# Mutating a minibinder against a DUF19 domain-containing protein

The starting design is a 67-residue minibinder that rests its third and fourth helices against a largely helical site on its target, a DUF19 domain-containing protein from Patellogastropoda. Every structure and outcome here is a computational prediction, and none comes from an experiment.

Target sequence: MVPLIFLVFVVFGKGESNMLEQQHDDCIWQVYDCYKELTPIYNAIQSFNLEPLSKGRNLINICRQLPLAMQCQNAYKCDASESTKKYLQSSTEIYNFVCNERVAIKMERKCWKNLKYKQSLKECTSEFKLKSQNEVCSDVSILKNCLSDRLSAIDDCSVLAEIFLDYLVDKVSVHFIGNAC

Starting design: SVEYFKEKYPEFASFVEEYVKENPGITKPTFETLLEAYKAFKKKTKTKMSRIEVARILYDFLKIFLS

Predicted starting complex, target first:
Amino acid sequence: MVPLIFLVFVVFGKGESNMLEQQHDDCIWQVYDCYKELTPIYNAIQSFNLEPLSKGRNLINICRQLPLAMQCQNAYKCDASESTKKYLQSSTEIYNFVCNERVAIKMERKCWKNLKYKQSLKECTSEFKLKSQNEVCSDVSILKNCLSDRLSAIDDCSVLAEIFLDYLVDKVSVHFIGNAC
Amino acid sequence: SVEYFKEKYPEFASFVEEYVKENPGITKPTFETLLEAYKAFKKKTKTKMSRIEVARILYDFLKIFLS
């Protein structure tokens, strides 16, 4: 899946070409840059590939950057659209969630490394497509049920992994799809 | 509302309230704590609800009673 930062540029840049919108983009890019050290979390949650975050001290080191990123963001007063504000807020909520639950991510490392987990992600997401707003919440529910069902059959995955992914899907859905279910 | 939620799931509310009292070292509603509470709940209570539904309700009550 293409990073949502790229999609935001495509949406805002297309059909819009005035100086005020360009200045908003410049300011918002400064705020996105504040979060550049959190990119490993952002990349992991796009594909639900949690294995890199669970290795060694990776997540501890990344999460030390979150308060600094938030402090950096506070230095900017961007006149951003409501959709951009919600995008930034939902990404910050994901970072807080992942960092608050870093112990759980590390505990389930064997799950995230398991080839059956990776296969389940591929299979459960293969039918997930952008559809009408009415169908998005059904697709999210199907994805959550698919993952829970598949993970329950994987010995290396505990109910903790199922719960974590269930919550993560909700937060990812708000961020990438714009729909709270 | 919190009171409505307690009335809807009285077995969960009672369990978590007692669990927190019996384990005073628990100060934060982490997923680590949730897993141990979940295991204890499953030993004491039969339910037709899914594993995820049970876990989400327990987590919500952990947040309520530890706030």

On binder helix 3, Phe31, Leu34, Leu35 and Tyr38 cover a mostly hydrophobic target surface that includes Phe97, Val159, Leu160 and Ile163. On helix 4, Ile52, Ala55 and Tyr59 add packing, while Arg51 and Arg56 pair with acidic target residues.

Each round mutates the reference, meaning the best design so far. Residues numbered above 67 always belong to the target.

## Round 1: F31L

Binder Phe31 touches target Phe97, Glu101, Leu160, Ile163, Phe164 and Tyr167, and its backbone hydrogen-bonds to Glu101. How does F31L affect recognition of the target?

Result: Predicted recognition looks essentially the same, and the starting design remains the reference. Leu31 keeps the hydrogen bond but packs only against Glu101 and Phe164. Elsewhere, binder Tyr59 gains a hydrogen bond to Glu101, and Arg51 loses contact with Val159. The gain may offset the losses.

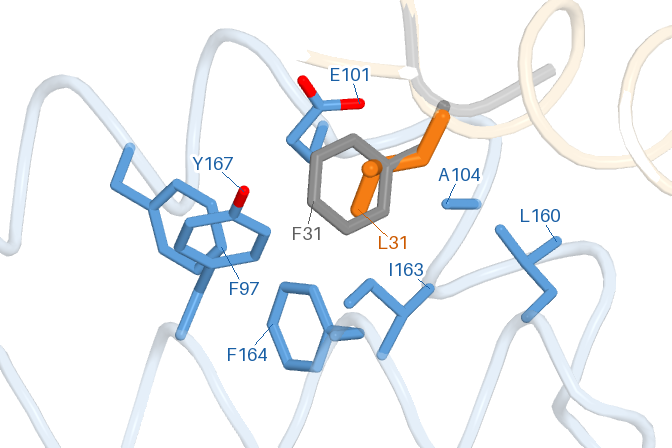
F31L, with the old side chain in gray, the new one in orange and target residues, including Phe97, Glu101 and Phe164, in blue. Each close-up shows one of several predicted models, with close polar atoms joined by dashes; the text follows the consensus of the predictions, so the two can differ.

## Round 2: A55Y

Binder Ala55 sits against target Ile163. Is A55Y positive, negative or null for affinity?

Result: Negative, by prediction, so alanine stays. The variant cannot be placed reliably on the target. A tyrosine ring probably needs more room than this close approach allows.

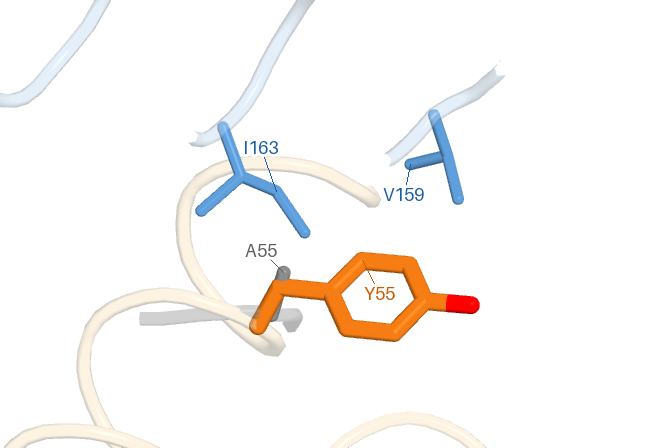
A55Y beside target Val159 and Ile163.

## Round 3: Y59V

Binder Tyr59 leans on target Tyr167. Does Y59V strengthen or weaken the complex?

Result: It greatly weakens the modelled complex and is dropped. No dependable binding arrangement emerges, but a short, branched valine plausibly cannot replace the contact between aromatic side chains.

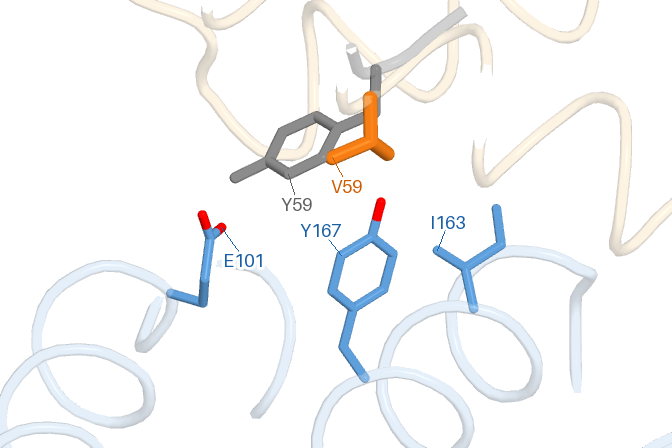
Y59V laid onto the earlier design's pose, near target Glu101, Ile163 and Tyr167.

## Round 4: F31W

Binder Phe31 lies among the rings of target Phe97, Phe164 and Tyr167. Does the F31W variant gain, keep or lose affinity?

Result: It loses predicted affinity, and the reference stands. Its contacts are uncertain, though the larger indole may crowd the site.

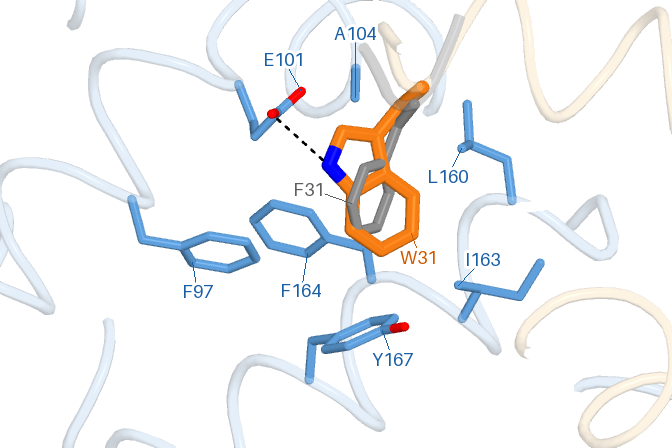
F31W among target Phe97, Phe164 and Tyr167.

## Round 5: I52M

Binder Ile52 fits against target Glu162, Ile163 and Asp166. What does I52M do to recognition?

Result: Computed recognition suffers, so isoleucine stays. There is no trustworthy structure to inspect, but flexible methionine may fill this space less snugly than a side chain branched near the backbone.

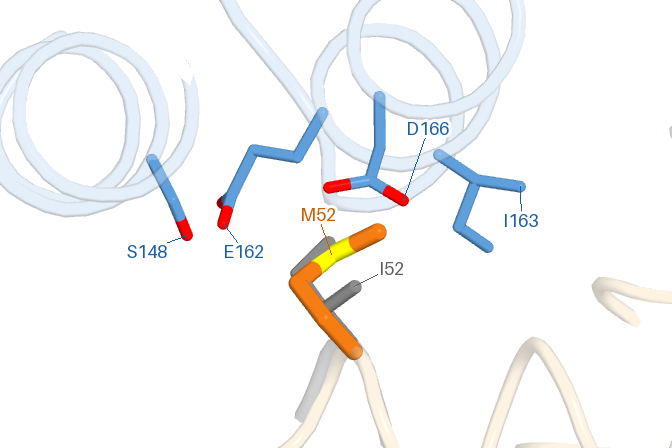
I52M with target Glu162, Ile163 and Asp166.

## Round 6: R56S

Binder Arg56 forms salt bridges with target Asp166 and Asp170, hydrogen-bonds to the Asp166 backbone and touches Tyr167. It also lies near the like charge of Lys144. How would you rate R56S for affinity?

Result: Negative, the prediction suggests, and arginine is kept. The variant's placement is unresolved. Losing the salt bridges probably outweighs any relief from repulsion by Lys144.

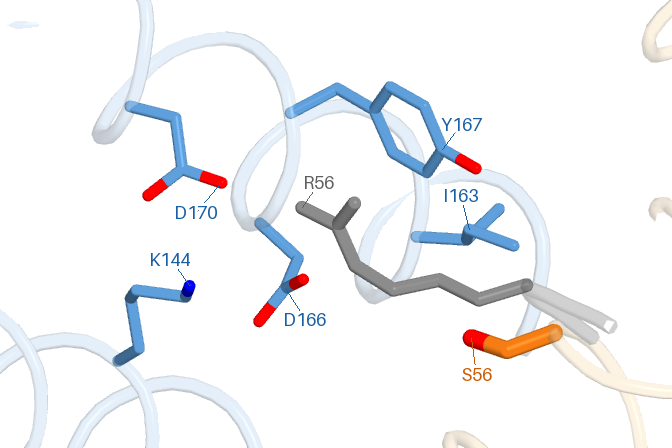
R56S with target Lys144, Asp166, Tyr167 and Asp170.

## Round 7: R51T

Binder Arg51 touches target Val159 and forms a salt bridge with Glu162. Is the complex stronger or weaker with R51T?

Result: It is predicted to be much weaker, leaving the reference unchanged. No clear binding mode appears. Short, neutral threonine cannot form the salt bridge, which is a likely cause.

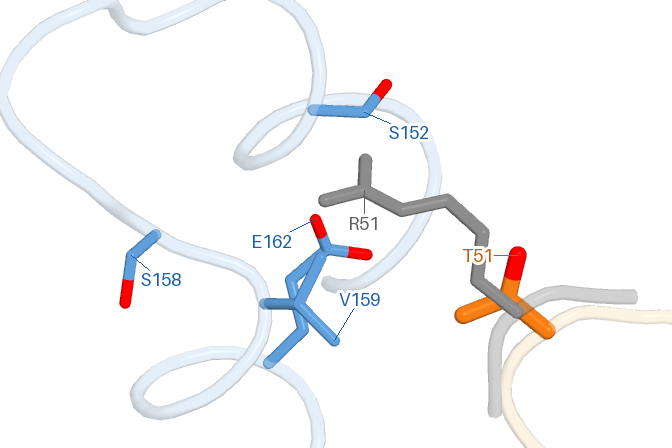
R51T near target Val159 and Glu162.

## Round 8: L35F

Binder Leu35 contacts target Leu160. Does the L35F variant gain, keep or lose affinity?

Result: It gains a great deal of predicted affinity and becomes the reference. Phe35 retains Leu160 and also reaches Val159 and the loop residue Ser158. The broad ring seems to cover this largely hydrophobic patch more fully.

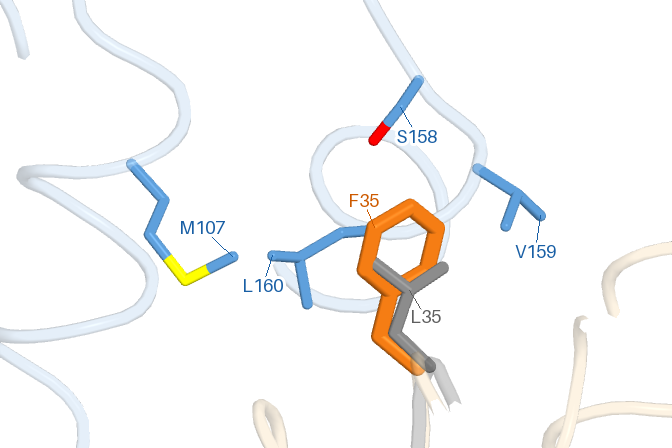
L35F with target Ser158, Val159 and Leu160.

## Round 9: R51F

In the reference, now carrying L35F, binder Arg51 still meets target Val159 and pairs with Glu162. How does recognition respond to R51F?

Result: Predicted recognition suffers badly, and the mutation is discarded. The new contacts are unknown, but any hydrophobic packing the ring offers apparently cannot replace the charge pair.

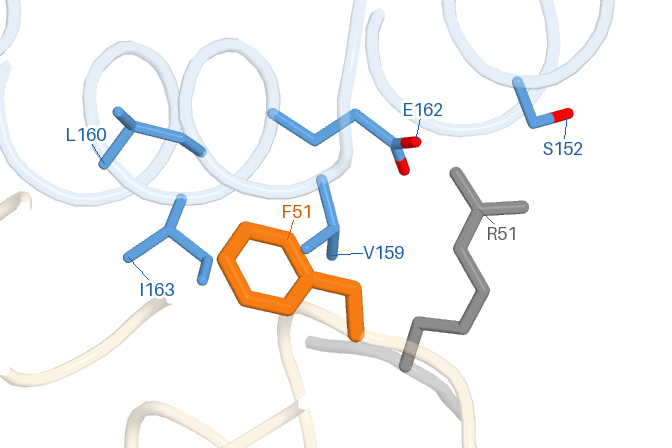
R51F laid onto the earlier design's pose, beside target Val159 and Glu162.

## Round 10: E32A

On helix 3, binder Glu32 only grazes target Val103 and Met107. Would you call E32A positive, negative or null for affinity?

Result: Positive, as computed, so E32A joins L35F in the reference. Ala32 lightly brushes Glu101, Val103, Met107 and Leu160, while binder Phe31 loses contact with Leu160. These contacts hardly explain the gain. Removing a negative charge near hydrophobic residues and acidic Glu101 may help.

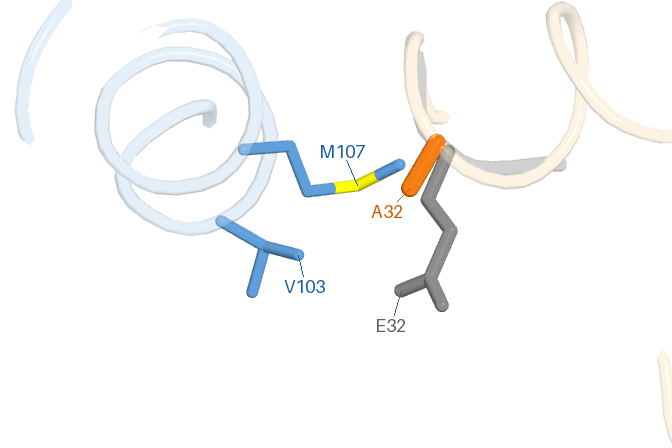
E32A beside target Val103 and Met107.

## Round 11: F31Y

Binder Phe31 now contacts target Phe97, Glu101, Ile163, Phe164 and Tyr167. Does F31Y strengthen or weaken the complex?

Result: It sharply weakens the predicted complex and is not kept. The variant has no reliable placement. Its added hydroxyl may crowd the site or be buried without a partner.

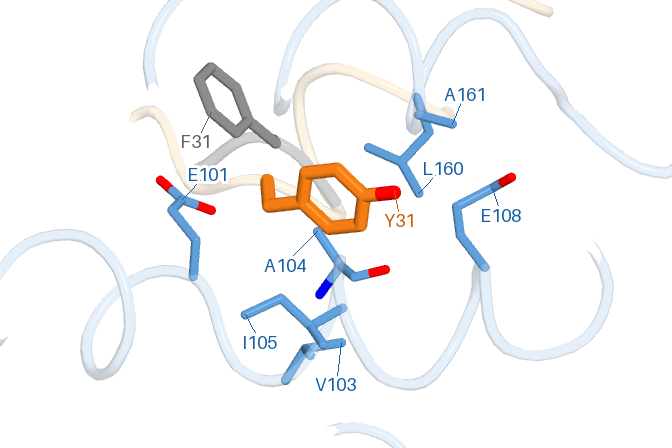
F31Y laid onto the earlier design's pose, near target Glu101, Ala104 and Leu160.

## Round 12: R51Y

Binder Arg51 now lies along target Ser152, Ser158, Val159 and Glu162, with a hydrogen bond to the Cys157 backbone and its salt bridge to Glu162. Does the R51Y variant gain, keep or lose affinity?

Result: It loses much of its expected affinity, so arginine remains. Its position on the target is uncertain. Like threonine and phenylalanine, tyrosine lacks a positive charge, which again points to the salt bridge.

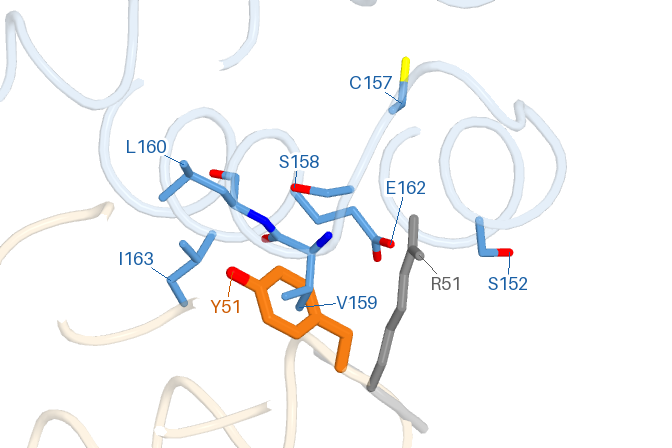
R51Y laid onto the earlier design's pose, with target Ser152, Cys157 and Glu162.

## Round 13: F31L

With L35F and E32A in place, binder Phe31 touches target Phe97, Glu101, Ile163, Phe164 and Tyr167, and its backbone hydrogen-bonds to Glu101. What is the effect of F31L on recognition?

Result: Predicted recognition improves, and F31L enters the reference. Leu31 preserves all those contacts, and binder Arg56 regains the hydrogen bond to the Asp166 backbone that it has in the starting design. The same mutation is neutral in round 1, so L35F, E32A or both may let the smaller side chain settle more closely.

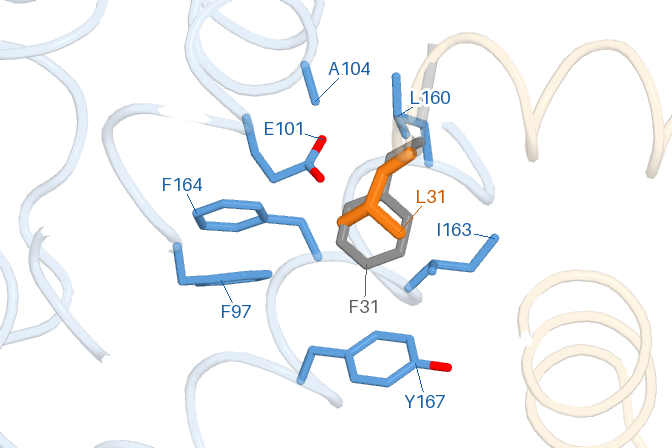
F31L among target Phe97, Glu101, Ile163, Phe164 and Tyr167.

## Round 14: I52N

Binder Ile52 still rests on target Glu162, Ile163 and Asp166. Does I52N rate as positive, negative or null for affinity?

Result: Strongly negative, by prediction, and the reference holds. No convincing bound structure results. Polar asparagine is probably a poor match for Ile163 and the carbon portions of the acidic side chains.

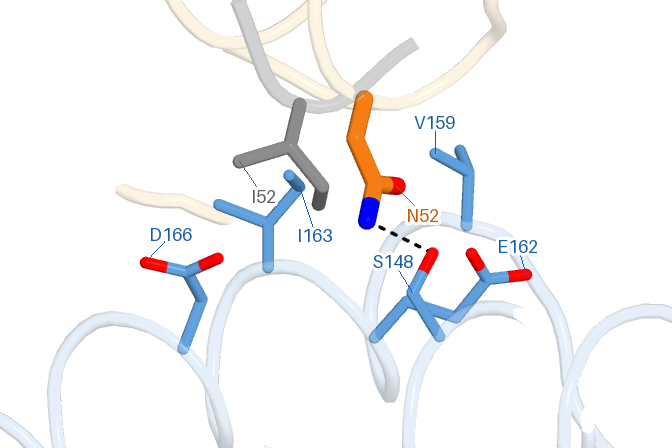
I52N near target Glu162, Ile163 and Asp166.

## Round 15: I52L

Leucine is an isomer of binder Ile52, which touches target Glu162, Ile163 and Asp166. Does I52L make the complex stronger or weaker?

Result: Much weaker, as modelled, so isoleucine is retained. Leu52 touches the same residues, but binder Arg56 loses its hydrogen bond to the Asp166 backbone. That alone may not explain so large a drop. Taken with methionine and asparagine, the result suggests that isoleucine's exact shape matters.

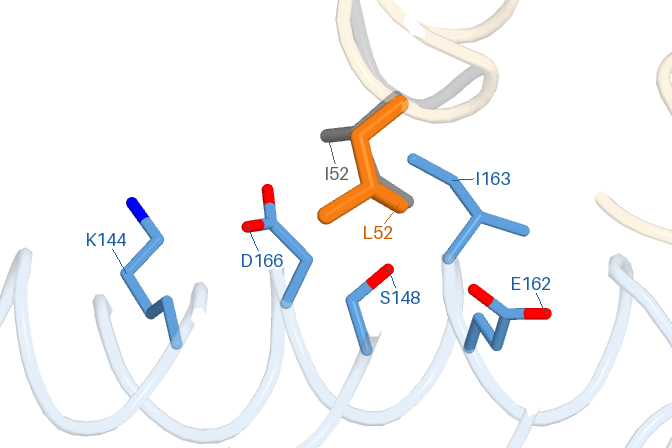
I52L with target Lys144, Glu162, Ile163 and Asp166.

## The final design

The best design comes from round 13 and carries F31L, E32A and L35F. It is predicted to bind far better than the start, and its interface is modelled with confidence.

Final sequence: SVEYFKEKYPEFASFVEEYVKENPGITKPTLATLFEAYKAFKKKTKTKMSRIEVARILYDFLKIFLS

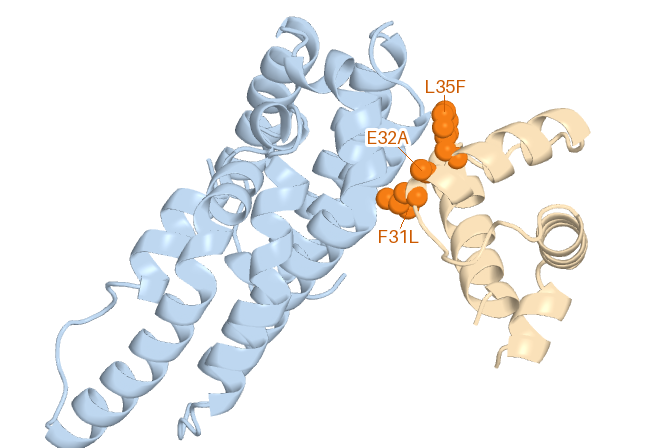
The final complex, with the target in pale blue, the binder in pale orange and the side chains that differ from the start as orange spheres.

## What this target wants from a binder

On binder helix 3, the predictions favor hydrophobic side chains sized to their sites. Phenylalanine at 35 gives the largest gain, spanning target Ser158 to Leu160, while binder Tyr38 adds contact with Val159. Small, neutral alanine is preferred to glutamate at 32. With Phe35 and Ala32 present, leucine is the best residue tried at 31, where rings larger than phenylalanine fare poorly.

On helix 4, the predictions favor keeping arginine at 51 for target Glu162 and at 56 for Asp166 and Asp170. They also favor isoleucine at 52 and a small residue at 55 against target Ile163, with tyrosine at 59 against Tyr167. The changes to avoid are neutral replacements for either arginine, a reshaped or polar side chain at 52, bulk at 55 and a short side chain at 59.